The target, a tetratricopeptide repeat protein from Aphanizomenonaceae (possibly just one domain of it): QAIKLNPNYAQAYINRGDVYYNQHKWDLALADYTQAIKLNPNYAQAYINRGSVYYNQHKWDLALAHYTEAIKLNPNYADAYYGRGNVYYNQQKWDLALAHYTEAIKLNSNHANAYNNRGRIYSQLGDINKARENFQRAAQLFRIQGDTAAYQETIKLLNSL

The starting design, a 63-residue minibinder: MSLFEFYANGKIYTFEEFAADMRELFEYLRKVAESEGYGISDEEIEEELKEEYEAYKKAIKEQ

The predicted pose of the binder on its target:
């Protein structure tokens, strides 16, 4: 039952880990996300979050493994596919990154970052019409979500096509 | 078998045990790429499986 797994305690560790993550205090974020996993080893979000710390530390293999674990636990978590896509993007494995970003978008049609990064892939591949469509959608979403910096960056990408 | 069970238990599984679910995921994602007009070859999938297996083995030794 959820009470015996104590998901509220696991969520509290996630929330504090997020504060440390946003402060770039990677070791503290890892400790909290690790504790969240220990309290609830089926908590897919915790694996996504710990994977993202490893991603920011450029530990691509650990990040990929964690995002994969999140997918195994909940194949509907768009952020896990987005995370795997980011790893493949950094490895310049465009077709694998494209597939993952496309799945992230299928699972969350408002995933602005996935559209933006898929646009970058289409631009890299020379598919300018699809790049434009994806950057336009990302810009629209970033503006709605209030992410002015991401909006401005995406507009520059769109104008450079 | 999940990749976290590999890392958490410190076990070293065979390539086929490691790859069992990963091939299914890559086959699904190949179809997702095809829906956008792009493909992922069998060779790319097998190479990625081998790379991720070597990374898995390295990660559990460093744990």

The site ran across several target helices. In the starting model, the binder's first helix lay along target Leu96, Ala99, His100 and Glu103 and reached Arg118 and Lys130. Its second helix faced target Leu64, Arg84, Tyr88 and Lys93, and its N-terminal loop sat by target Tyr47 and Glu69. All structures and binding effects here were computed, and only experiments could confirm them.

Trial 1, Leu29Gln, made predicted affinity much lower than that of the starting design. Binder Leu29, in the first helix, had rested against target Ala99, His100 and Glu103. The variant could not be placed reliably, so its contacts are unknown. A polar amide is costly to bury, which probably made it a poor substitute for leucine here.

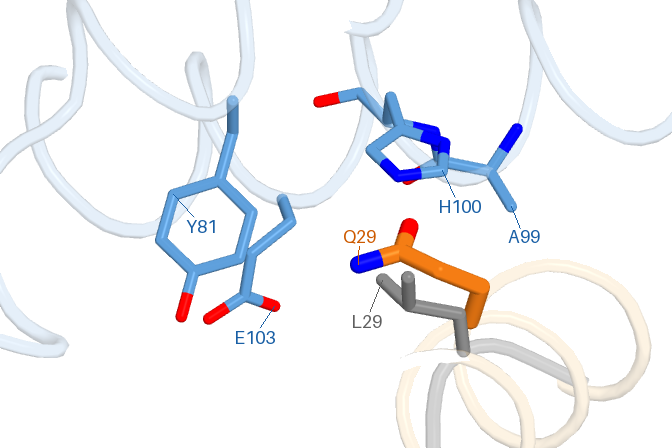
Leu29Gln laid onto the earlier design's pose near target Tyr81, Ala99, His100 and Glu103, with the old side chain gray, the new one orange and target residues blue. Only one of the repeated predictions is pictured each time, with dashes for its possible hydrogen bonds; a bond that most other predictions lack is treated as absent in the text.

Trial 2 combined Phe26Met/Glu36Asp, and predicted affinity was lower. In the first helix, binder Phe26 had covered target Leu96. Binder Glu36 had lain against target Thr102, formed salt bridges with Arg118 and Lys130, and hydrogen-bonded to Tyr122. No dependable pose emerged. Aspartate's shorter reach and the loss of the aromatic ring are both plausible causes.

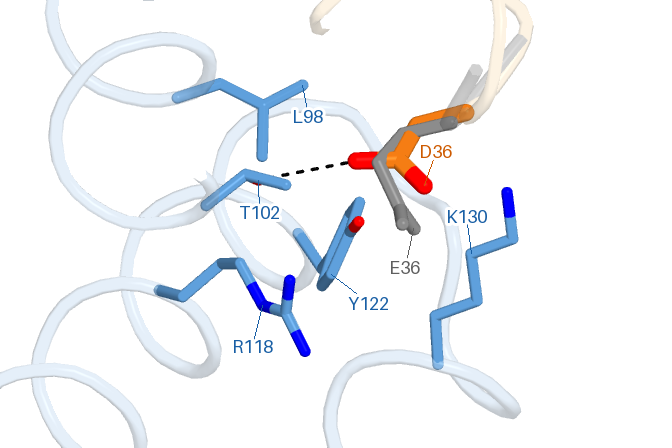
Glu36Asp beside target Leu98, Thr102, Arg118, Tyr122 and Lys130.

With Glu36Lys/Ile40Met in trial 3, predicted affinity fell a long way. Binder Ile40, in the loop between the helices, had touched target Asp95 and Leu96. The variant's placement was uncertain. Lysine at 36 would bring a positive charge toward target Arg118 and Lys130, so repulsion is a reasonable guess, though the methionine may have contributed.

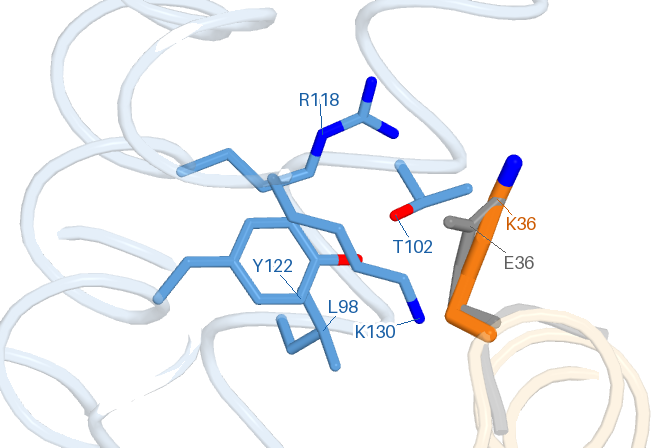
Glu36Lys with target Leu98, Thr102, Arg118, Tyr122 and Lys130.

Trial 4, Met22Gln/Leu29Val, left predicted affinity about the same, so the starting design remained the current lead. Binder Met22 had leaned on target Thr68, which glutamine only grazed. Val29 kept target Ala99 and His100 and exchanged Glu103 for Tyr81. Elsewhere, the binder's N-terminal loop gained contacts with target Leu64 and Ala65, while binder Asp21 lost its salt bridge to target Lys72. Set beside Leu29Gln, this suggests that nonpolar character matters more at 29 than exact size.

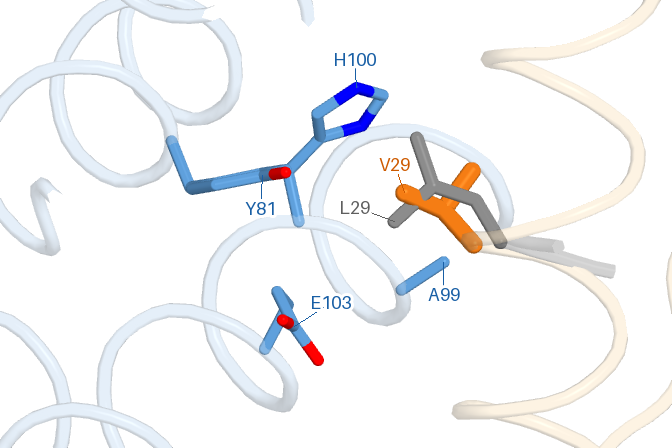
Leu29Val near target Tyr81, Ala99, His100 and Glu103.

Trial 5 tried Ala33Leu/Glu36Lys and gave much lower predicted affinity. Binder Ala33, in the first helix, had sat against target Ala99, where a leucine might be crowded. With no trustworthy pose, that possibility cannot be separated from the charge reversal at 36.

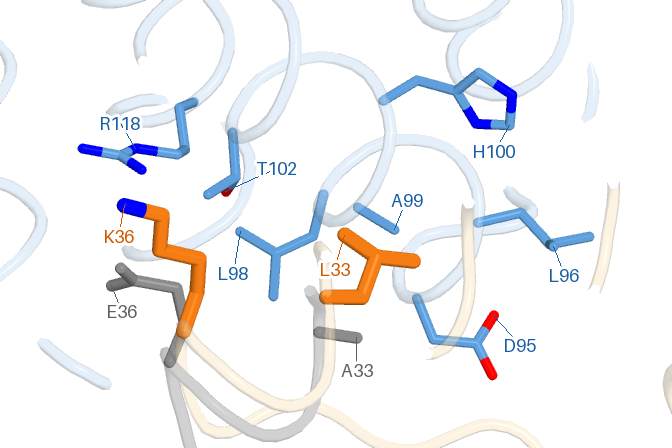
Glu36Lys and Ala33Leu laid onto the earlier design's pose, with target Asp95, Leu96, Leu98, Ala99, His100, Thr102 and Arg118.

For Glu36Ile/Ile40Ala, trial 6, predicted affinity was lower. The model did not settle on a binding position. Isoleucine cannot make the salt bridges of binder Glu36, and alanine at 40 offers less surface to target Leu96, so either edit could have been responsible.

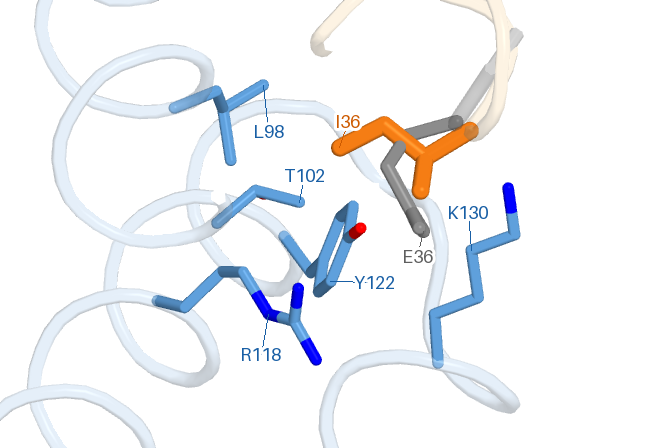
Glu36Ile next to target Leu98, Thr102, Arg118, Tyr122 and Lys130.

Trial 7, Ser2Lys/Met22Pro, lowered predicted affinity sharply. Binder Ser2 had hydrogen-bonded to target Glu69, and binder Met22 had contacted target Thr68. The new contacts could not be established. Proline lacks the backbone NH that a helix relies on, so distortion of the first helix is a likely explanation, although the lysine was not tested separately.

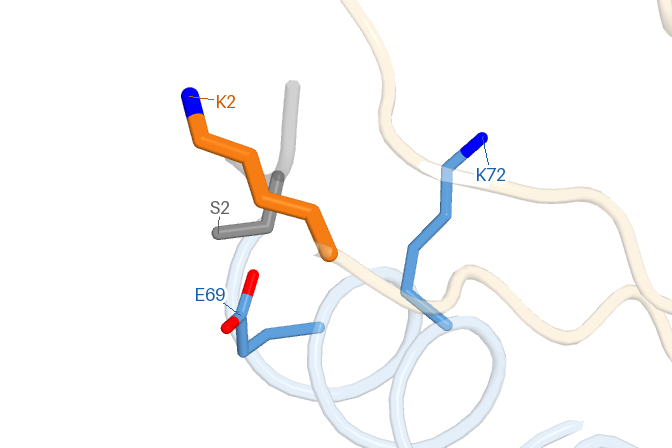
Ser2Lys laid onto the earlier design's pose, near target Glu69 and Lys72.

Trial 8 was Glu48Gln alone, and predicted affinity was higher, making this the current lead. Binder Glu48, in the second helix, had lain against target Tyr88 and Leu96, with a hydrogen bond to Tyr88 and a salt bridge to Lys93. Glutamine kept the packing and hydrogen-bonded to Lys93 instead. Those contacts alone do not explain the gain. A neutral amide may be easier to bury beside Leu96, and it removes a negative charge from an acidic stretch of binder near target Asp95.

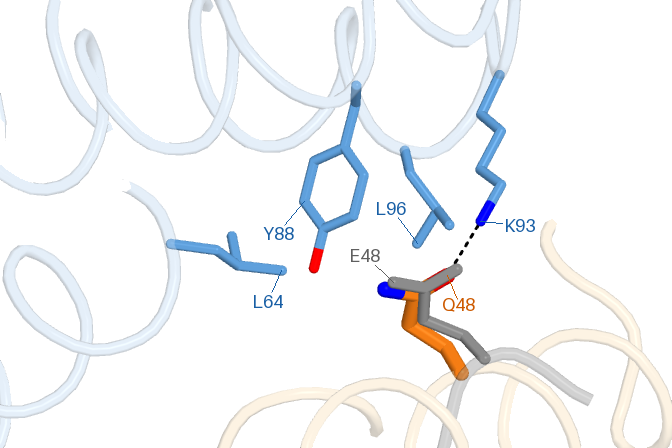
Glu48Gln among target Leu64, Tyr88, Lys93 and Leu96.

In trial 9, Glu36Asp/Gln63Met, predicted affinity came out lower than for the current lead. Binder Asp36 hydrogen-bonded to target Thr102 and Tyr122 and kept the backbone bond to Lys130, but the salt bridges to Arg118 and Lys130 were gone. Binder Val32 also lost contact with target Ala99. The binder's terminal residue 63 only brushed target Arg50 before and after. That points toward position 36, where an acid seems to need glutamate's length to reach its partners.

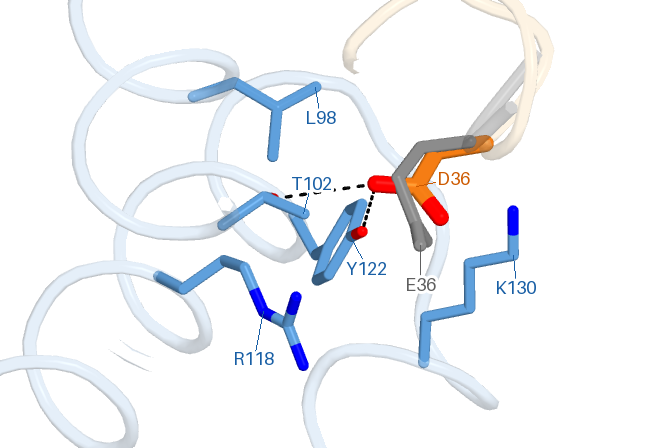
Glu36Asp shown with target Leu98, Thr102, Arg118, Tyr122 and Lys130.

Trial 10 paired Ile40Leu/Glu52Asp, and predicted affinity was far lower. Binder Leu40 touched target Asp95 and Leu96 just as isoleucine had. In the second helix, Asp52 retained the salt bridge to target Arg84 and the hydrogen bond to Tyr88 but no longer reached Leu64. Binder Phe4 even gained contact with target Ala65 and His66. Such modest changes do not account for so large a drop, though aspartate's weaker preference for helices may have played a part.

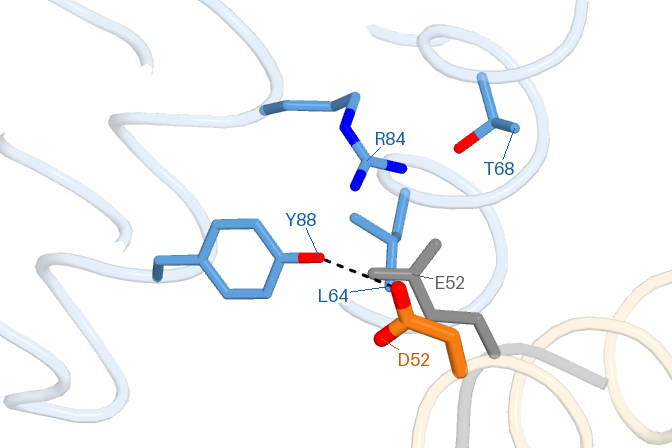
Glu52Asp by target Leu64, Thr68, Arg84 and Tyr88.

Glu36Trp/Gln48Ile, in trial 11, produced much lower predicted affinity. No reliable complex was obtained. A bulky, uncharged ring at binder position 36 cannot form salt bridges with target Arg118 and Lys130, and isoleucine at 48 cannot hydrogen-bond to target Lys93. Both losses may have counted.

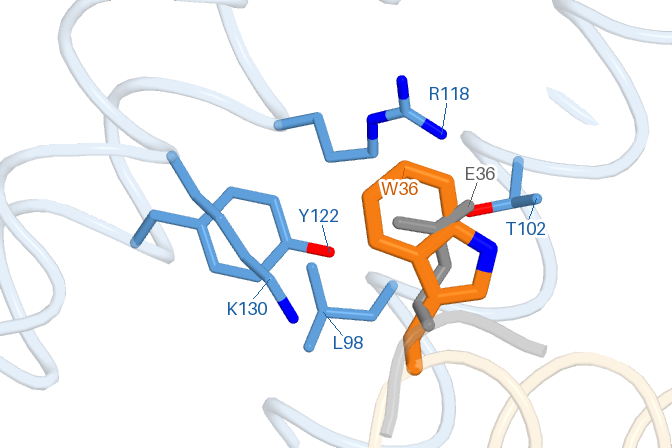
Glu36Trp alongside target Leu98, Thr102, Arg118, Tyr122 and Lys130.

Trial 12, Glu5Gly/Ala59Met, raised predicted affinity, and both edits joined Gln48 in the current lead. Binder Glu5 had only skimmed target Asn42, and glycine made no lasting contact. Near the end of the second helix, Ala59 had hardly reached target Leu62 and Ala65, whereas methionine settled against Ala65 and His66. Binder Lys58 also picked up target Leu62, and binder Glu44 picked up target Leu96. The longer nonpolar side chain plausibly filled spare room, though glycine may also have helped by freeing the loop.

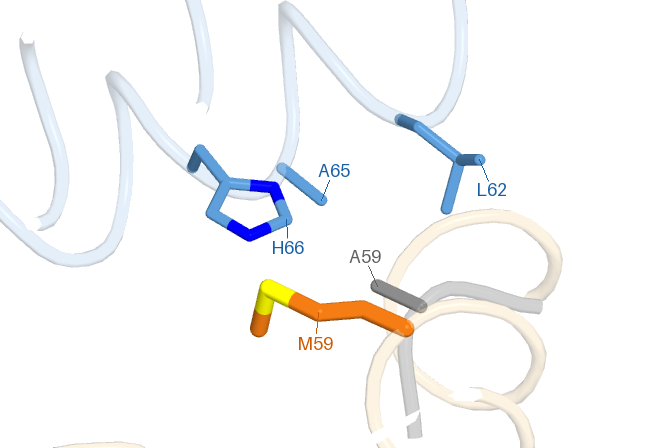
Ala59Met near target Leu62, Ala65 and His66.

Trial 13 tested Gly5Ser, with predicted affinity essentially unchanged. Serine made only glancing contact with target Glu69, where glycine had had no steady partner. This binder loop position seemed to contribute little directly, and Gly5 stayed.

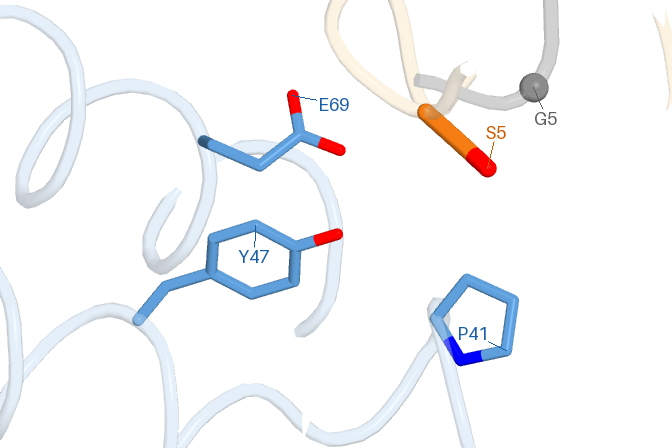
Gly5Ser with target Pro41, Tyr47 and Glu69.

After Phe4Tyr/Phe26Trp in trial 14, predicted affinity was higher, and the pair was carried into the current lead. Binder Phe26 had rested on target Leu96, while the larger tryptophan spanned Tyr88, Leu96 and His100. Binder Phe4 had lain against target Tyr47 and Glu69, but Tyr4 sat loosely near Lys72 and Leu73. Binder Phe6 now met target Thr68 and Lys72 and made a backbone hydrogen bond to Glu69. Some contacts were lost, including the bond from binder Gln48 to target Lys93. Broader aromatic coverage and the rearranged loop could each explain the gain.

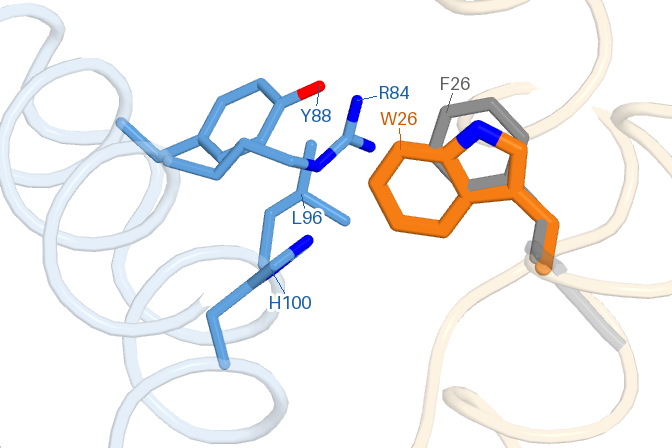
Phe26Trp among target Arg84, Tyr88, Leu96 and His100.

Trial 15, Tyr7Asp/Leu25Asn, sent predicted affinity much lower. In the current lead, binder Tyr7 lay against target Tyr47 and Glu69, with a backbone hydrogen bond to Glu69. Aspartate held no stable contact, and neighboring Phe6 lost its hold on target Thr68, Glu69 and Lys72. In the first helix, Leu25 had been only lightly in touch with target Ile71 and Tyr81, while Asn25 hydrogen-bonded to Tyr81 and Arg84. Replacing a ring with an acid near Glu69 probably dislodged the loop, and burying asparagine may have carried its own cost.

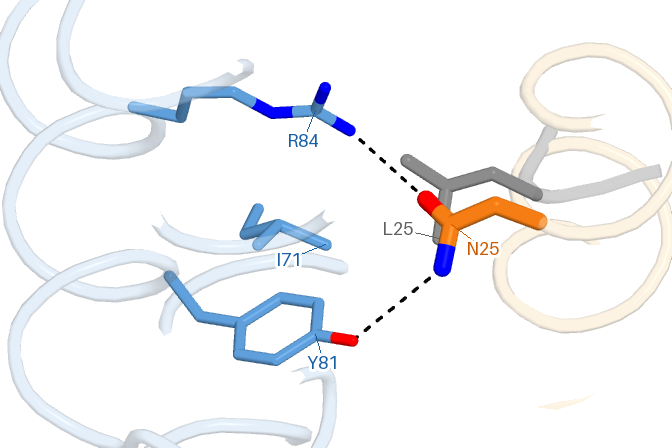
Leu25Asn beside target Ile71, Tyr81 and Arg84.

Trial 16 introduced Glu52Val/Tyr56Val, and predicted affinity was lower. Binder Val52 contacted target Leu64 and Thr68 but gave up the salt bridge to Arg84 and the hydrogen bond to Tyr88. Val56 sat more closely against target Ala65 than tyrosine had. Farther away, binder Tyr38 lost its hydrogen bond to target Asp127. The added packing apparently did not repay the lost polar contacts, and valines, which fit helices poorly, may also have weakened the second helix.

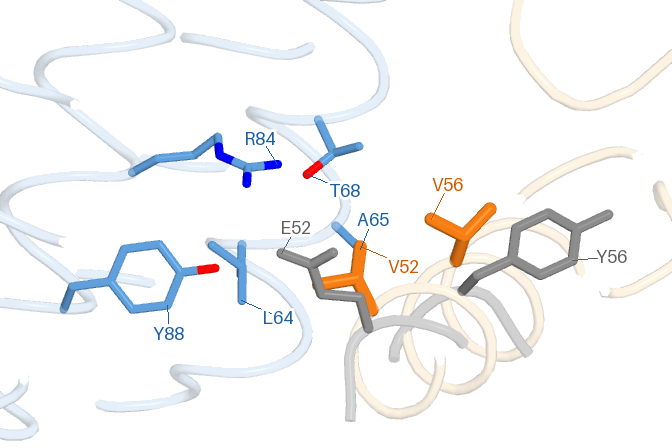
Glu52Val and Tyr56Val with target Leu64, Ala65, Thr68, Arg84 and Tyr88.

With Gly5Ser/Tyr7Phe in trial 17, predicted affinity went down. Binder Phe7 left target Tyr47 and Glu69 and merely grazed Ile37, while binder Ala8 lost its contact with target Pro41 and its backbone bond to Glu69. Ser5 stayed at the fringe of Glu69. Since Gly5Ser had made little difference earlier, the missing tyrosine hydroxyl is the likelier cause. However, the loop had rearranged since that trial, and no bond from the hydroxyl itself was evident.

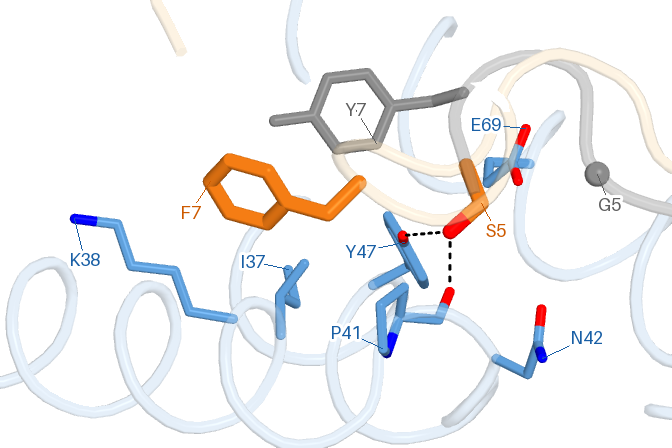
Tyr7Phe and Gly5Ser, with the old binder laid onto the new pose, near target Ile37, Lys38, Pro41, Asn42, Tyr47 and Glu69.

Trial 18, Met1Asn, made no appreciable difference to predicted affinity and was not kept. Binder Met1 had only brushed target Lys72, and asparagine found no regular partner, as might be expected at a loose chain end.

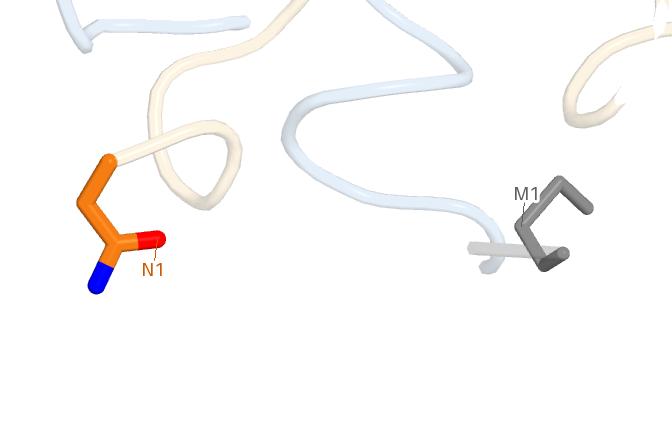
Met1Asn, with the old binder laid onto the new pose and no target residue close enough to be drawn.

Trial 19 brought Tyr4Ala/Ala33Asn, for which predicted affinity was lower. Binder position 4 remained marginal to target Lys72 and Leu73. Ala33 had been just within reach of target Ala99, whereas asparagine pressed against Leu98 and Ala99 and hydrogen-bonded to the backbone of Asp95 and Ala99. Meanwhile, binder Val32 lost target Ala99 and binder Glu36 lost its salt bridge to target Arg118. The larger residue may have gained its contacts at its neighbors' expense, although an effect of Ala4 cannot be excluded.

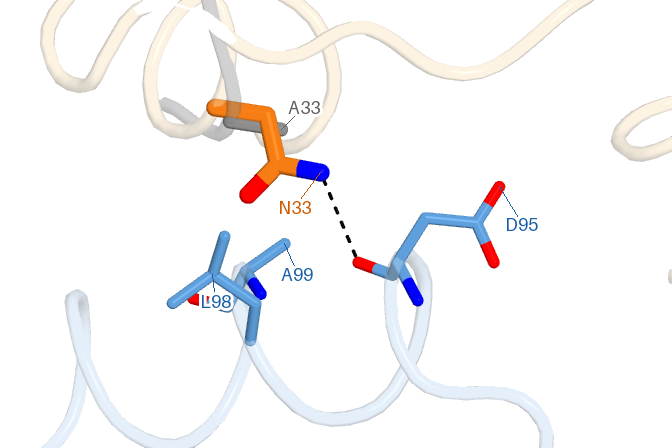
Ala33Asn near target Asp95, Leu98 and Ala99.

The best design overall was the one from trial 14, carrying Phe4Tyr/Glu5Gly/Phe26Trp/Glu48Gln/Ala59Met. Its predicted affinity was much higher than that of the start, and its interface was modelled with confidence.

Its sequence: MSLYGFYANGKIYTFEEFAADMRELWEYLRKVAESEGYGISDEEIEEQLKEEYEAYKKMIKEQ

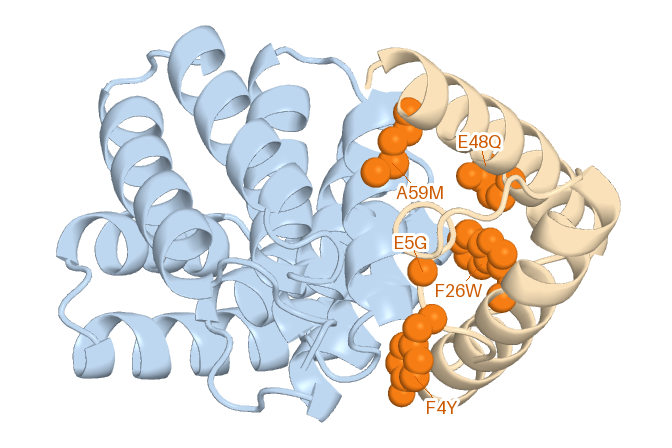
The whole final complex, with the target pale blue, the binder pale orange and the side chains that differ from the start as orange spheres.

For this target, the predictions favor a nonpolar center with well-placed polar groups around it. At the center, they favor a large aromatic at binder position 26 over target Tyr88, Leu96 and His100, a nonpolar residue at 29 by Tyr81, Ala99 and His100, and a small one at 33. Along the second helix, they favor neutral glutamine at 48, glutamate at 52 for target Arg84 and Tyr88, and methionine at 59 against Ala65 and His66. Binder Glu36 appears to need both its charge and its length to engage target Arg118 and Lys130, with binder Tyr38 nearby covering target Leu98, Tyr122 and Leu125. In the N-terminal loop, binder Phe6, Tyr7 and Ala8 hold target Glu69 through their backbone, with tyrosine apparently preferred at 7.

The predictions argue against glutamine at 29, shortening or replacing the glutamates at 36 and 52, larger residues at 33, an acid at 7 and proline within the first helix. Of these preferences, only glutamine over glutamate at 48 and leucine over glutamine at 29 were isolated by single edits, so the rest are less certain.